Student: The target is a threonine/serine exporter-like N-terminal domain-containing protein from Lachnospiraceae, possibly just one domain of it, and the binder is a nanobody.

The target sequence is: MENEDKKVLDLSMEAGRILLDAGAEIFRVEETIKRIAMAFGIEKCSPFVMSTGIFLTAENEEGEMYASVKHIPIQGAKLHRIAAVNQLSREIVEGKYTIEEAEKKTGRN

The starting nanobody is: EVQLVESGGGLVQAGESLRLSCAASGSGDTLYAMGWYRQPPGKQREGVAAIYLAGETKYAESVKGRFAISKANAKNTVYLQMNSLRPEDTAVYYCKVSDLLNSYWGQGTQVTVSS

The predicted pose of the binder on its target:
Amino acid sequence: MENEDKKVLDLSMEAGRILLDAGAEIFRVEETIKRIAMAFGIEKCSPFVMSTGIFLTAENEEGEMYASVKHIPIQGAKLHRIAAVNQLSREIVEGKYTIEEAEKKTGRN
Amino acid sequence: EVQLVESGGGLVQAGESLRLSCAASGSGDTLYAMGWYRQPPGKQREGVAAIYLAGETKYAESVKGRFAISKANAKNTVYLQMNSLRPEDTAVYYCKVSDLLNSYWGQGTQVTVSS
């Protein structure tokens, strides 16, 4: 998988991890992962989210495959983290950030 | 219902330029990807260029440095600037746009590059 595609998928997974860890609904976690990935150029992205984990697969234009699994320890809901990731997701869809800028934002959330 | 209106094709001499455009209308959902594919005579359809909602662009290796994809500040229109055209660029060019769930294809516009 190309380095740029890996950055996008890692960002998408990190956003999903933060949401799930903070207690967001599974459907919203899946949607957020897809939105971020597609906004940055990964059209074939298949997240599968459970209460304690995320499985993410994707395929780039060359047919190269990406797969990642993240275990997420159960914690209480953290509404401020959910709000922060939701705001970042909206700003990405609005075209406000490069991939590198978005990565820095997830590091502060 | 999404409708795509493609324009800008035609016949040109090798070394000349063309600009393709594709306007998408009728979409109720945000378009995350817009791009161009081409089908040369007797060959499979192949990707040419794509631009994504966050501004990332991707190009086929055969067109890098010669073609530039862009989109209008007005939403839902994508352009392909094709410079230094070669006979091997001869193909039917198709616009493709995608929202989060679905992809939509234009009817195609012929580009012919004579030597």

Numbering each chain sequentially, where do they meet?

Tutor: Mainly along the target helix carrying Lys34, Arg35, Met38, Ala39 and Phe40, and the following loop with Gly41 and Glu43. The nanobody's binding loops, CDR1, CDR2 and CDR3, all take part. Every structure and binding effect here comes from scoring modelled interfaces, not from measurement.

Student: What does Leu53Thr+Ser98Met do to the nanobody?

Tutor: It is predicted to bind more tightly and becomes the parent sequence, the reference for new mutants. In CDR2, the smaller Thr53 keeps touching target Val93 but leaves Ala39. In CDR3, Met98 rests against target Met38 and Glu43, which serine hardly reaches. Binder Lys96 also gains a salt bridge to target Glu43, and binder Leu100 reaches target Glu31. Methionine may fill a gap, though neither mutation is tested alone.

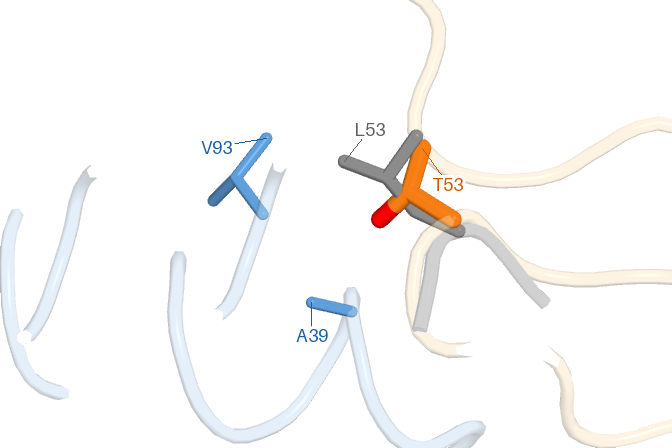
Leu53Thr is shown with the old side chain gray, the new one orange, and target Ala39 and Val93 blue. These views use one predicted model apiece and draw its polar contacts as dashes; only those that persist from model to model count as bonds in the text.

Student: What about Tyr52Asn+Leu100Ser?

Tutor: That is predicted to be very damaging, and no reliable binding arrangement emerges. In CDR2, Tyr52 lies against target Gly41 and hydrogen-bonds to Glu43, while Leu100 in CDR3 covers target Glu31, Lys34 and Arg35. Small polar replacements probably leave both patches exposed.

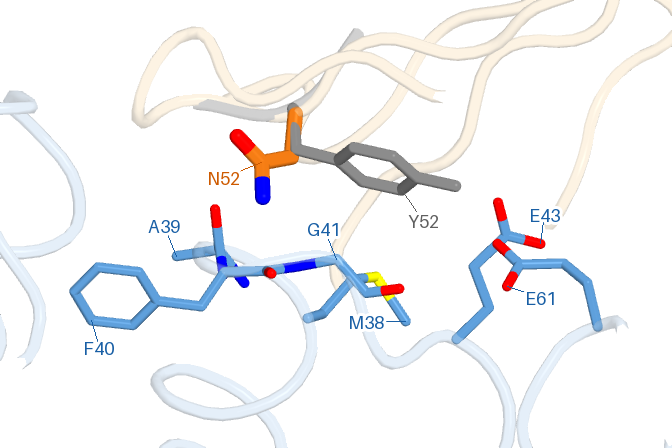
Tyr52Asn is overlaid on the parent pose near target Gly41, Glu43 and Glu61.

Student: And Thr53Ser+Met98Leu?

Tutor: It is far inferior by the score, with no dependable placement. Serine removes a methyl group beside target Val93, and branched leucine may lack methionine's reach toward target Met38 and Glu43.

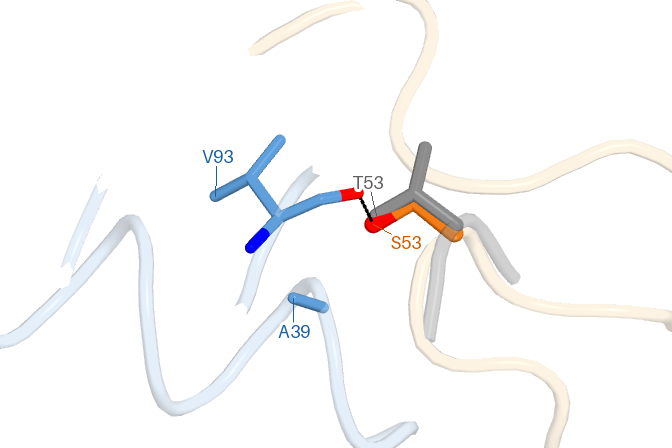
Thr53Ser appears beside target Ala39 and Val93.

Student: How does Tyr32Phe+Leu100Asp fare?

Tutor: It is predicted to bind much more weakly, and its position is uncertain. Tyr32 in CDR1 sits against target Arg35, Met38, Ala39 and Val93, with a hydrogen bond to Arg35. Phenylalanine drops the hydroxyl, while aspartate puts a short, charged group where leucine probably covers the hydrocarbon stems of target Lys34 and Arg35.

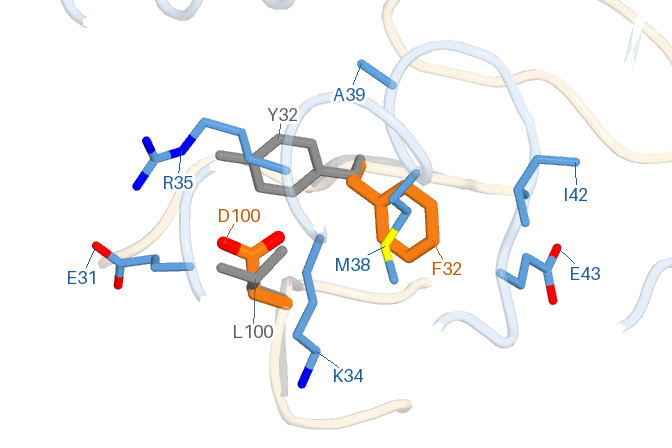
Tyr32Phe+Leu100Asp is overlaid on the parent pose near target Glu31, Lys34, Arg35 and Met38.

Student: What about Tyr32Phe+Leu101Val?

Tutor: This mutant is predicted to be harmful. Phe32 keeps the ring's contacts but loses the hydrogen bond to target Arg35. In CDR3, Leu101 only grazes target Lys34, and valine makes no lasting contact. Since Phe32 can still sit at the interface, Asp100 is the likelier cause of the previous, larger loss.

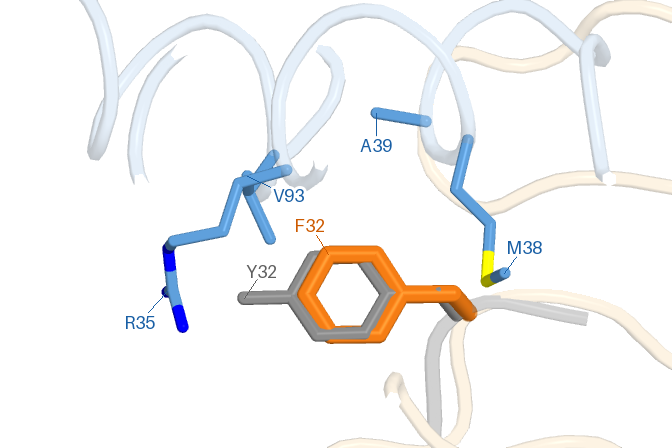
Tyr32Phe is shown with target Arg35, Met38, Ala39 and Val93.

Student: What happens with Thr53Leu+Asp99Thr?

Tutor: It is predicted to be strongly damaging, without a trustworthy model of the complex. Leucine already fits beside target Val93 in the starting design, so suspicion falls on binder position 99 in CDR3. Yet Asp99 only brushes target Met38, so the contacts don't explain the loss.

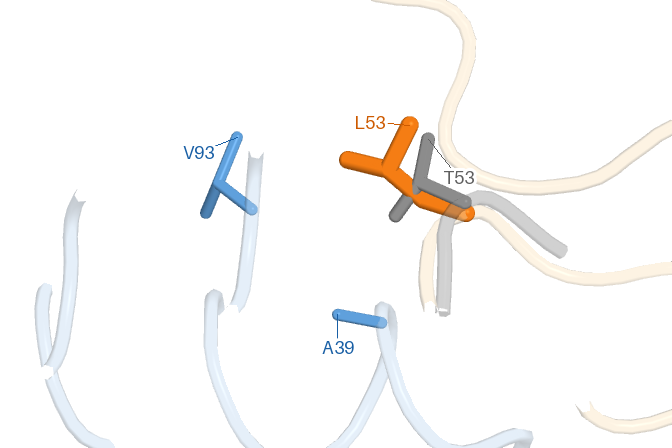
Thr53Leu appears next to target Ala39 and Val93.

Student: And Tyr32Arg+Tyr52Pro?

Tutor: It is far inferior by the score and cannot be placed reliably. The aromatic rings facing the target helix and the target's Gly41 loop both disappear, and proline may also distort the CDR2 backbone.

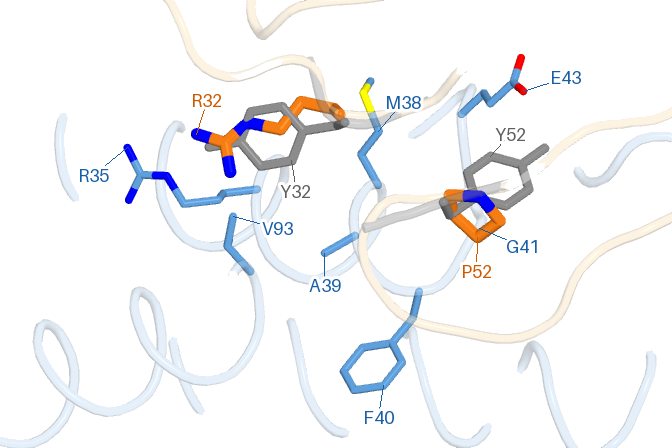
Tyr32Arg+Tyr52Pro is superimposed on the parent pose beside target Arg35, Met38, Gly41 and Glu43.

Student: How about Thr53His+Leu100Glu?

Tutor: It is predicted to bind far more weakly, with no clear arrangement. Histidine adds bulk near target Val93. Glutamate could in principle pair with target Lys34 or Arg35, but target Glu31 is also close, and leucine's nonpolar surface may suit this patch better.

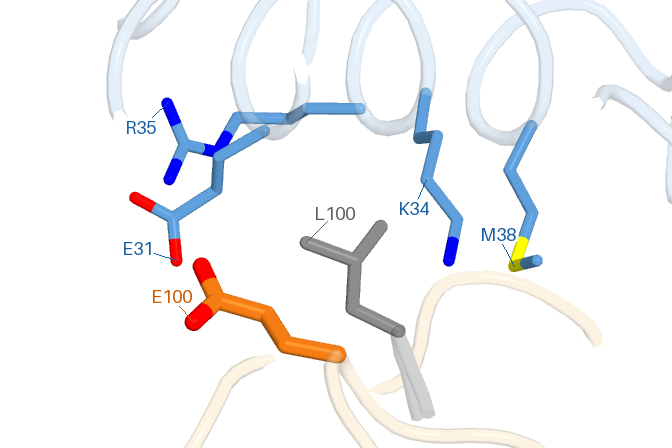
Leu100Glu is overlaid on the parent pose by target Glu31, Lys34 and Arg35.

Student: What does Tyr52His+Glu56Phe do?

Tutor: It is predicted to be very harmful, leaving the new contacts unknown. Histidine's shorter ring may not reproduce tyrosine's hydrogen bond to target Glu43. Glu56 in CDR2 scarcely meets target Phe40, so it has little contact to lose, though phenylalanine could bring problems of its own.

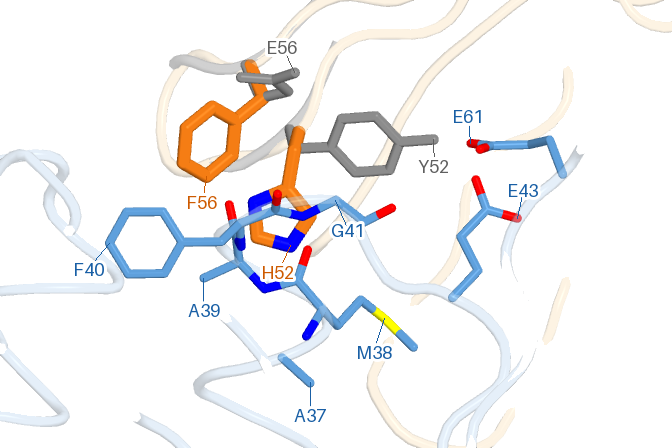
Tyr52His+Glu56Phe is set on the parent pose near target Phe40, Gly41 and Glu43.

Student: And Tyr52Val+Leu100Ser?

Tutor: That mutant is much inferior by the score and lacks a convincing fit. Valine's side chain cannot hydrogen-bond to target Glu43, and serine offers little surface to target Glu31, Lys34 and Arg35.

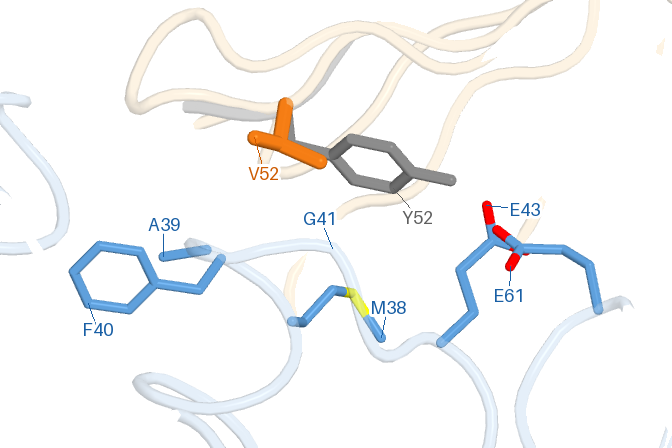
Tyr52Val is overlaid on the parent pose beside target Gly41 and Glu43.

Student: What about Thr30Pro+Tyr32Asn?

Tutor: It is predicted to be severely damaging, with the binder's position unresolved. Thr30 only skims target Val93, but proline could reshape CDR1. Asparagine probably cannot match tyrosine's broad contact with target Arg35, Met38 and Ala39.

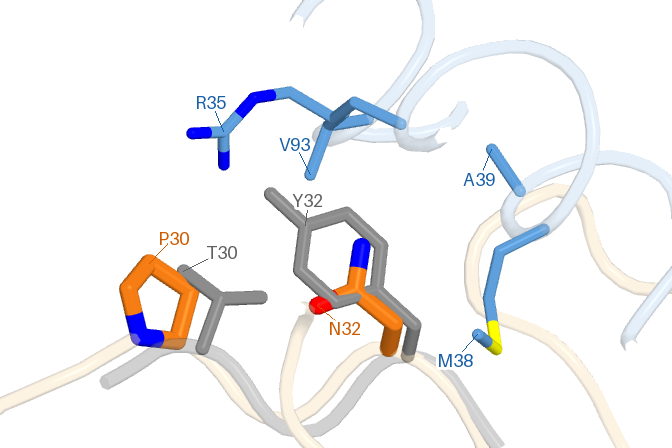
Thr30Pro+Tyr32Asn is shown with target Arg35, Met38, Ala39 and Val93.

Student: How does Tyr52Ile+Lys58Arg compare?

Tutor: It is predicted to bind much more weakly, and no dependable complex results. Isoleucine removes the ring and hydroxyl beside target Glu43. Lys58 in CDR2 hydrogen-bonds to the backbone of target Gly41 and forms a salt bridge with Glu61. Arginine keeps the charge, but its broader tip may fit differently.

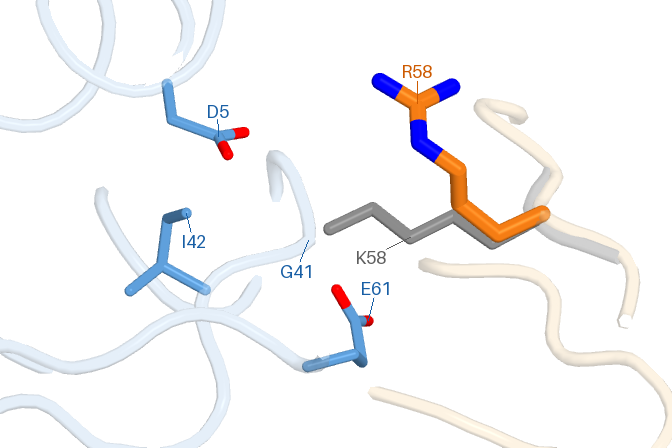
Lys58Arg is superimposed on the parent pose near target Asp5, Gly41 and Glu61.

Student: And Tyr52Leu+Asp99Glu?

Tutor: It is far inferior by the score, again with uncertain placement. Leucine is hydrophobic but has neither a flat ring for target Gly41 nor a donor for Glu43. Glutamate lengthens a residue that hardly meets target Met38, and its share of the loss is unclear.

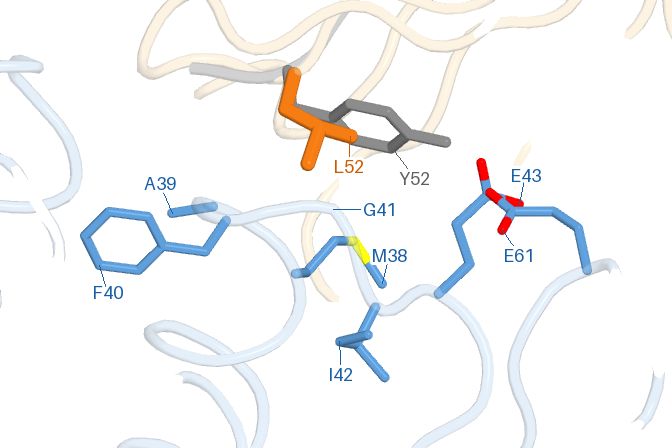
Tyr52Leu is set on the parent pose beside target Gly41, Glu43 and Glu61.

Student: What happens with Ala54Met+Glu56Arg?

Tutor: This CDR2 pair is predicted to be advantageous and joins the parent sequence. Met54 keeps alanine's backbone hydrogen bond to target Ala39 and its contacts with Ala39 and Phe40, while also reaching Gly95. Where glutamate does little, Arg56 forms salt bridges with target Glu2 and Asp5, leans on Glu4 and hydrogen-bonds to the Phe40 backbone. A positive charge plausibly suits this acidic patch, although the mutations' effects cannot be separated.

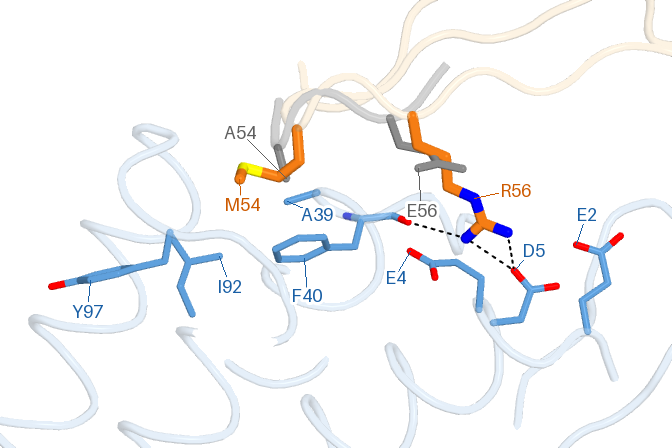
Ala54Met+Glu56Arg appears with target Glu2, Glu4, Asp5, Ala39 and Phe40.

Student: What about Tyr52Lys+Leu100Asp?

Tutor: It is predicted to be very harmful, with no reliable fit. In this parent sequence, Tyr52 hydrogen-bonds to target Glu43 and Glu61. Lysine looks complementary to those acids, as aspartate does to target Lys34 and Arg35, but charge apparently cannot replace the lost packing.

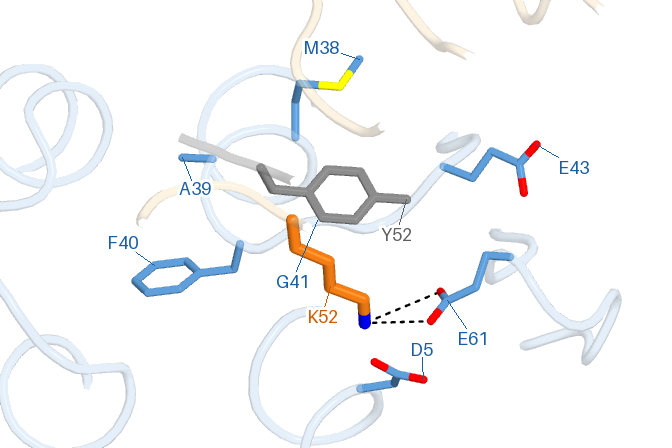
Tyr52Lys is shown near target Gly41, Glu43 and Glu61.

Student: And Thr53Leu+Lys96Arg?

Tutor: It is superior by the score and becomes the parent sequence. Leu53 touches target Ala39, as threonine does by this stage, and Arg96 in CDR3 keeps lysine's salt bridge to target Glu43. Binder Tyr32 loses its hydrogen bond to target Arg35, so that bond seems dispensable. The contacts offer no clear reason for the gain.

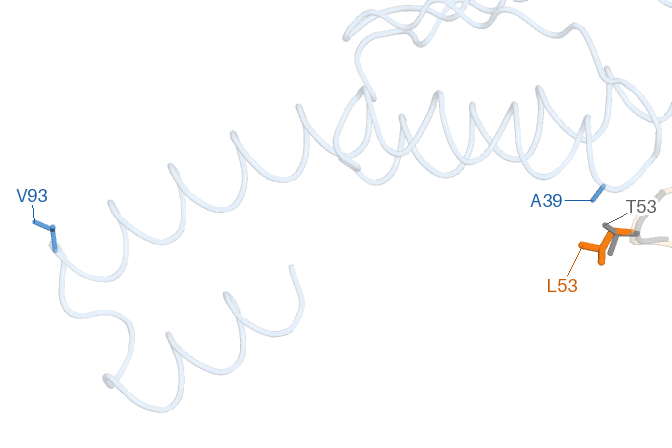
Thr53Leu is drawn beside target Ala39 and Val93.

Student: How does Tyr32Lys+Arg56Pro fare?

Tutor: It is predicted to bind far more weakly, and its orientation is unsettled. Lysine takes the ring away from target Arg35, Met38 and Ala39, while proline cannot make arginine's salt bridges to target Glu2 and Asp5.

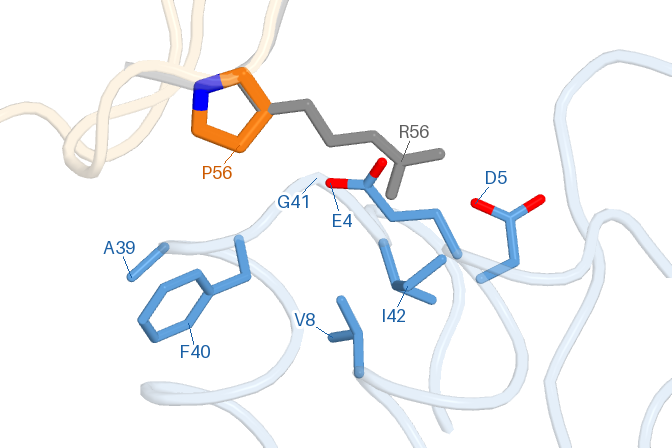
Arg56Pro is overlaid on the parent pose near target Glu4, Asp5 and Phe40.

Student: What about Tyr32Trp+Tyr52Trp?

Tutor: It is predicted to be highly damaging, with no trustworthy arrangement. Both positions stay aromatic, but the larger rings may not fit against the target helix or beside target Gly41 and Glu43. Aromatic character alone seems insufficient.

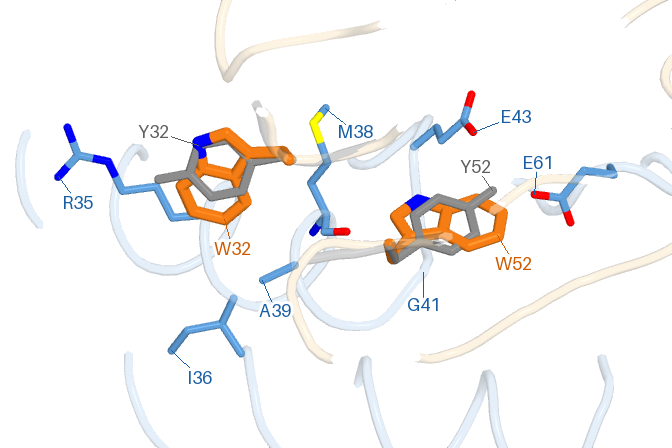
Tyr32Trp+Tyr52Trp is set on the parent pose by target Arg35, Met38, Gly41 and Glu43.

Student: And Leu53Trp+Lys58Asn?

Tutor: It is far inferior by the score. Trp53 keeps contact with target Ala39, reaches Val93 and hydrogen-bonds to its backbone. Asn58 still touches target Glu61 but loses lysine's salt bridges to Asp5 and Glu61 and its bond to the Gly41 backbone. Binder Tyr32 regains its bond to target Arg35, and binder Arg56 trades contact with target Glu4 for a salt bridge to Glu61. Losing the lysine probably outweighs these gains, though tryptophan may also carry a cost.

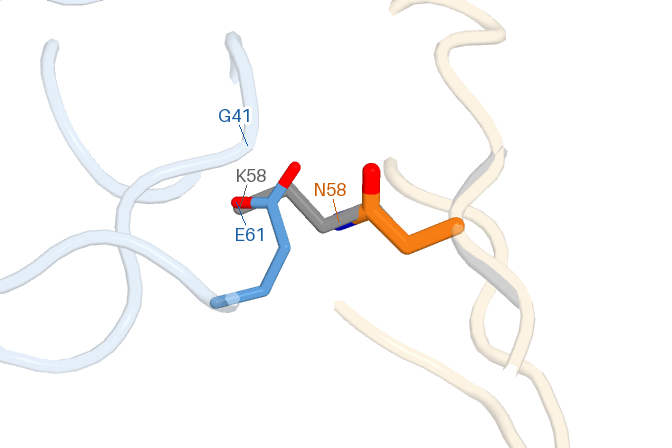
Lys58Asn is shown near target Gly41 and Glu61, with the old binder laid onto the new pose.

Student: Which design comes out best overall?

Tutor: The one carrying Ala54Met+Glu56Arg+Lys96Arg+Ser98Met, with position 53 back at leucine. It is predicted to bind much more tightly than the starting nanobody, with moderate confidence in the modelled interface.

Its sequence is: EVQLVESGGGLVQAGESLRLSCAASGSGDTLYAMGWYRQPPGKQREGVAAIYLMGRTKYAESVKGRFAISKANAKNTVYLQMNSLRPEDTAVYYCRVMDLLNSYWGQGTQVTVSS

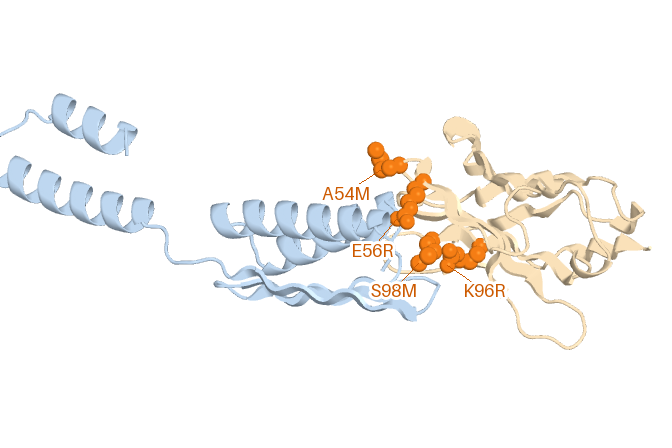
The whole final complex shows the target in pale blue and the binder in pale orange, with side chains that differ from the start as orange spheres.

Student: So what does this target want from a binder?

Tutor: The predictions favor close packing along the target helix, with positive charges facing the neighboring acids. For packing, they favor binder Tyr32 over target Arg35, Met38 and Ala39, nonpolar Leu100 against target Glu31, Lys34 and Arg35, and flexible Met98 by target Met38 and Glu43. Binder Leu53 and Met54 cover target Ala39, with Met54 supplying a backbone hydrogen bond, while binder Tyr52 offers a ring and hydroxyl to target Gly41 and Glu43.

For charge, they favor binder Arg56 toward target Glu2 and Asp5, binder Lys58 toward target Asp5 and Glu61, and binder Arg96 toward target Glu43.

They disfavor mutants that replace binder Tyr32 or Tyr52, make position 100 small and polar or acidic, alter Lys58 or Asp99, or put proline into CDR1 or CDR2. Because the mutations all come in pairs, each single-position preference remains an inference.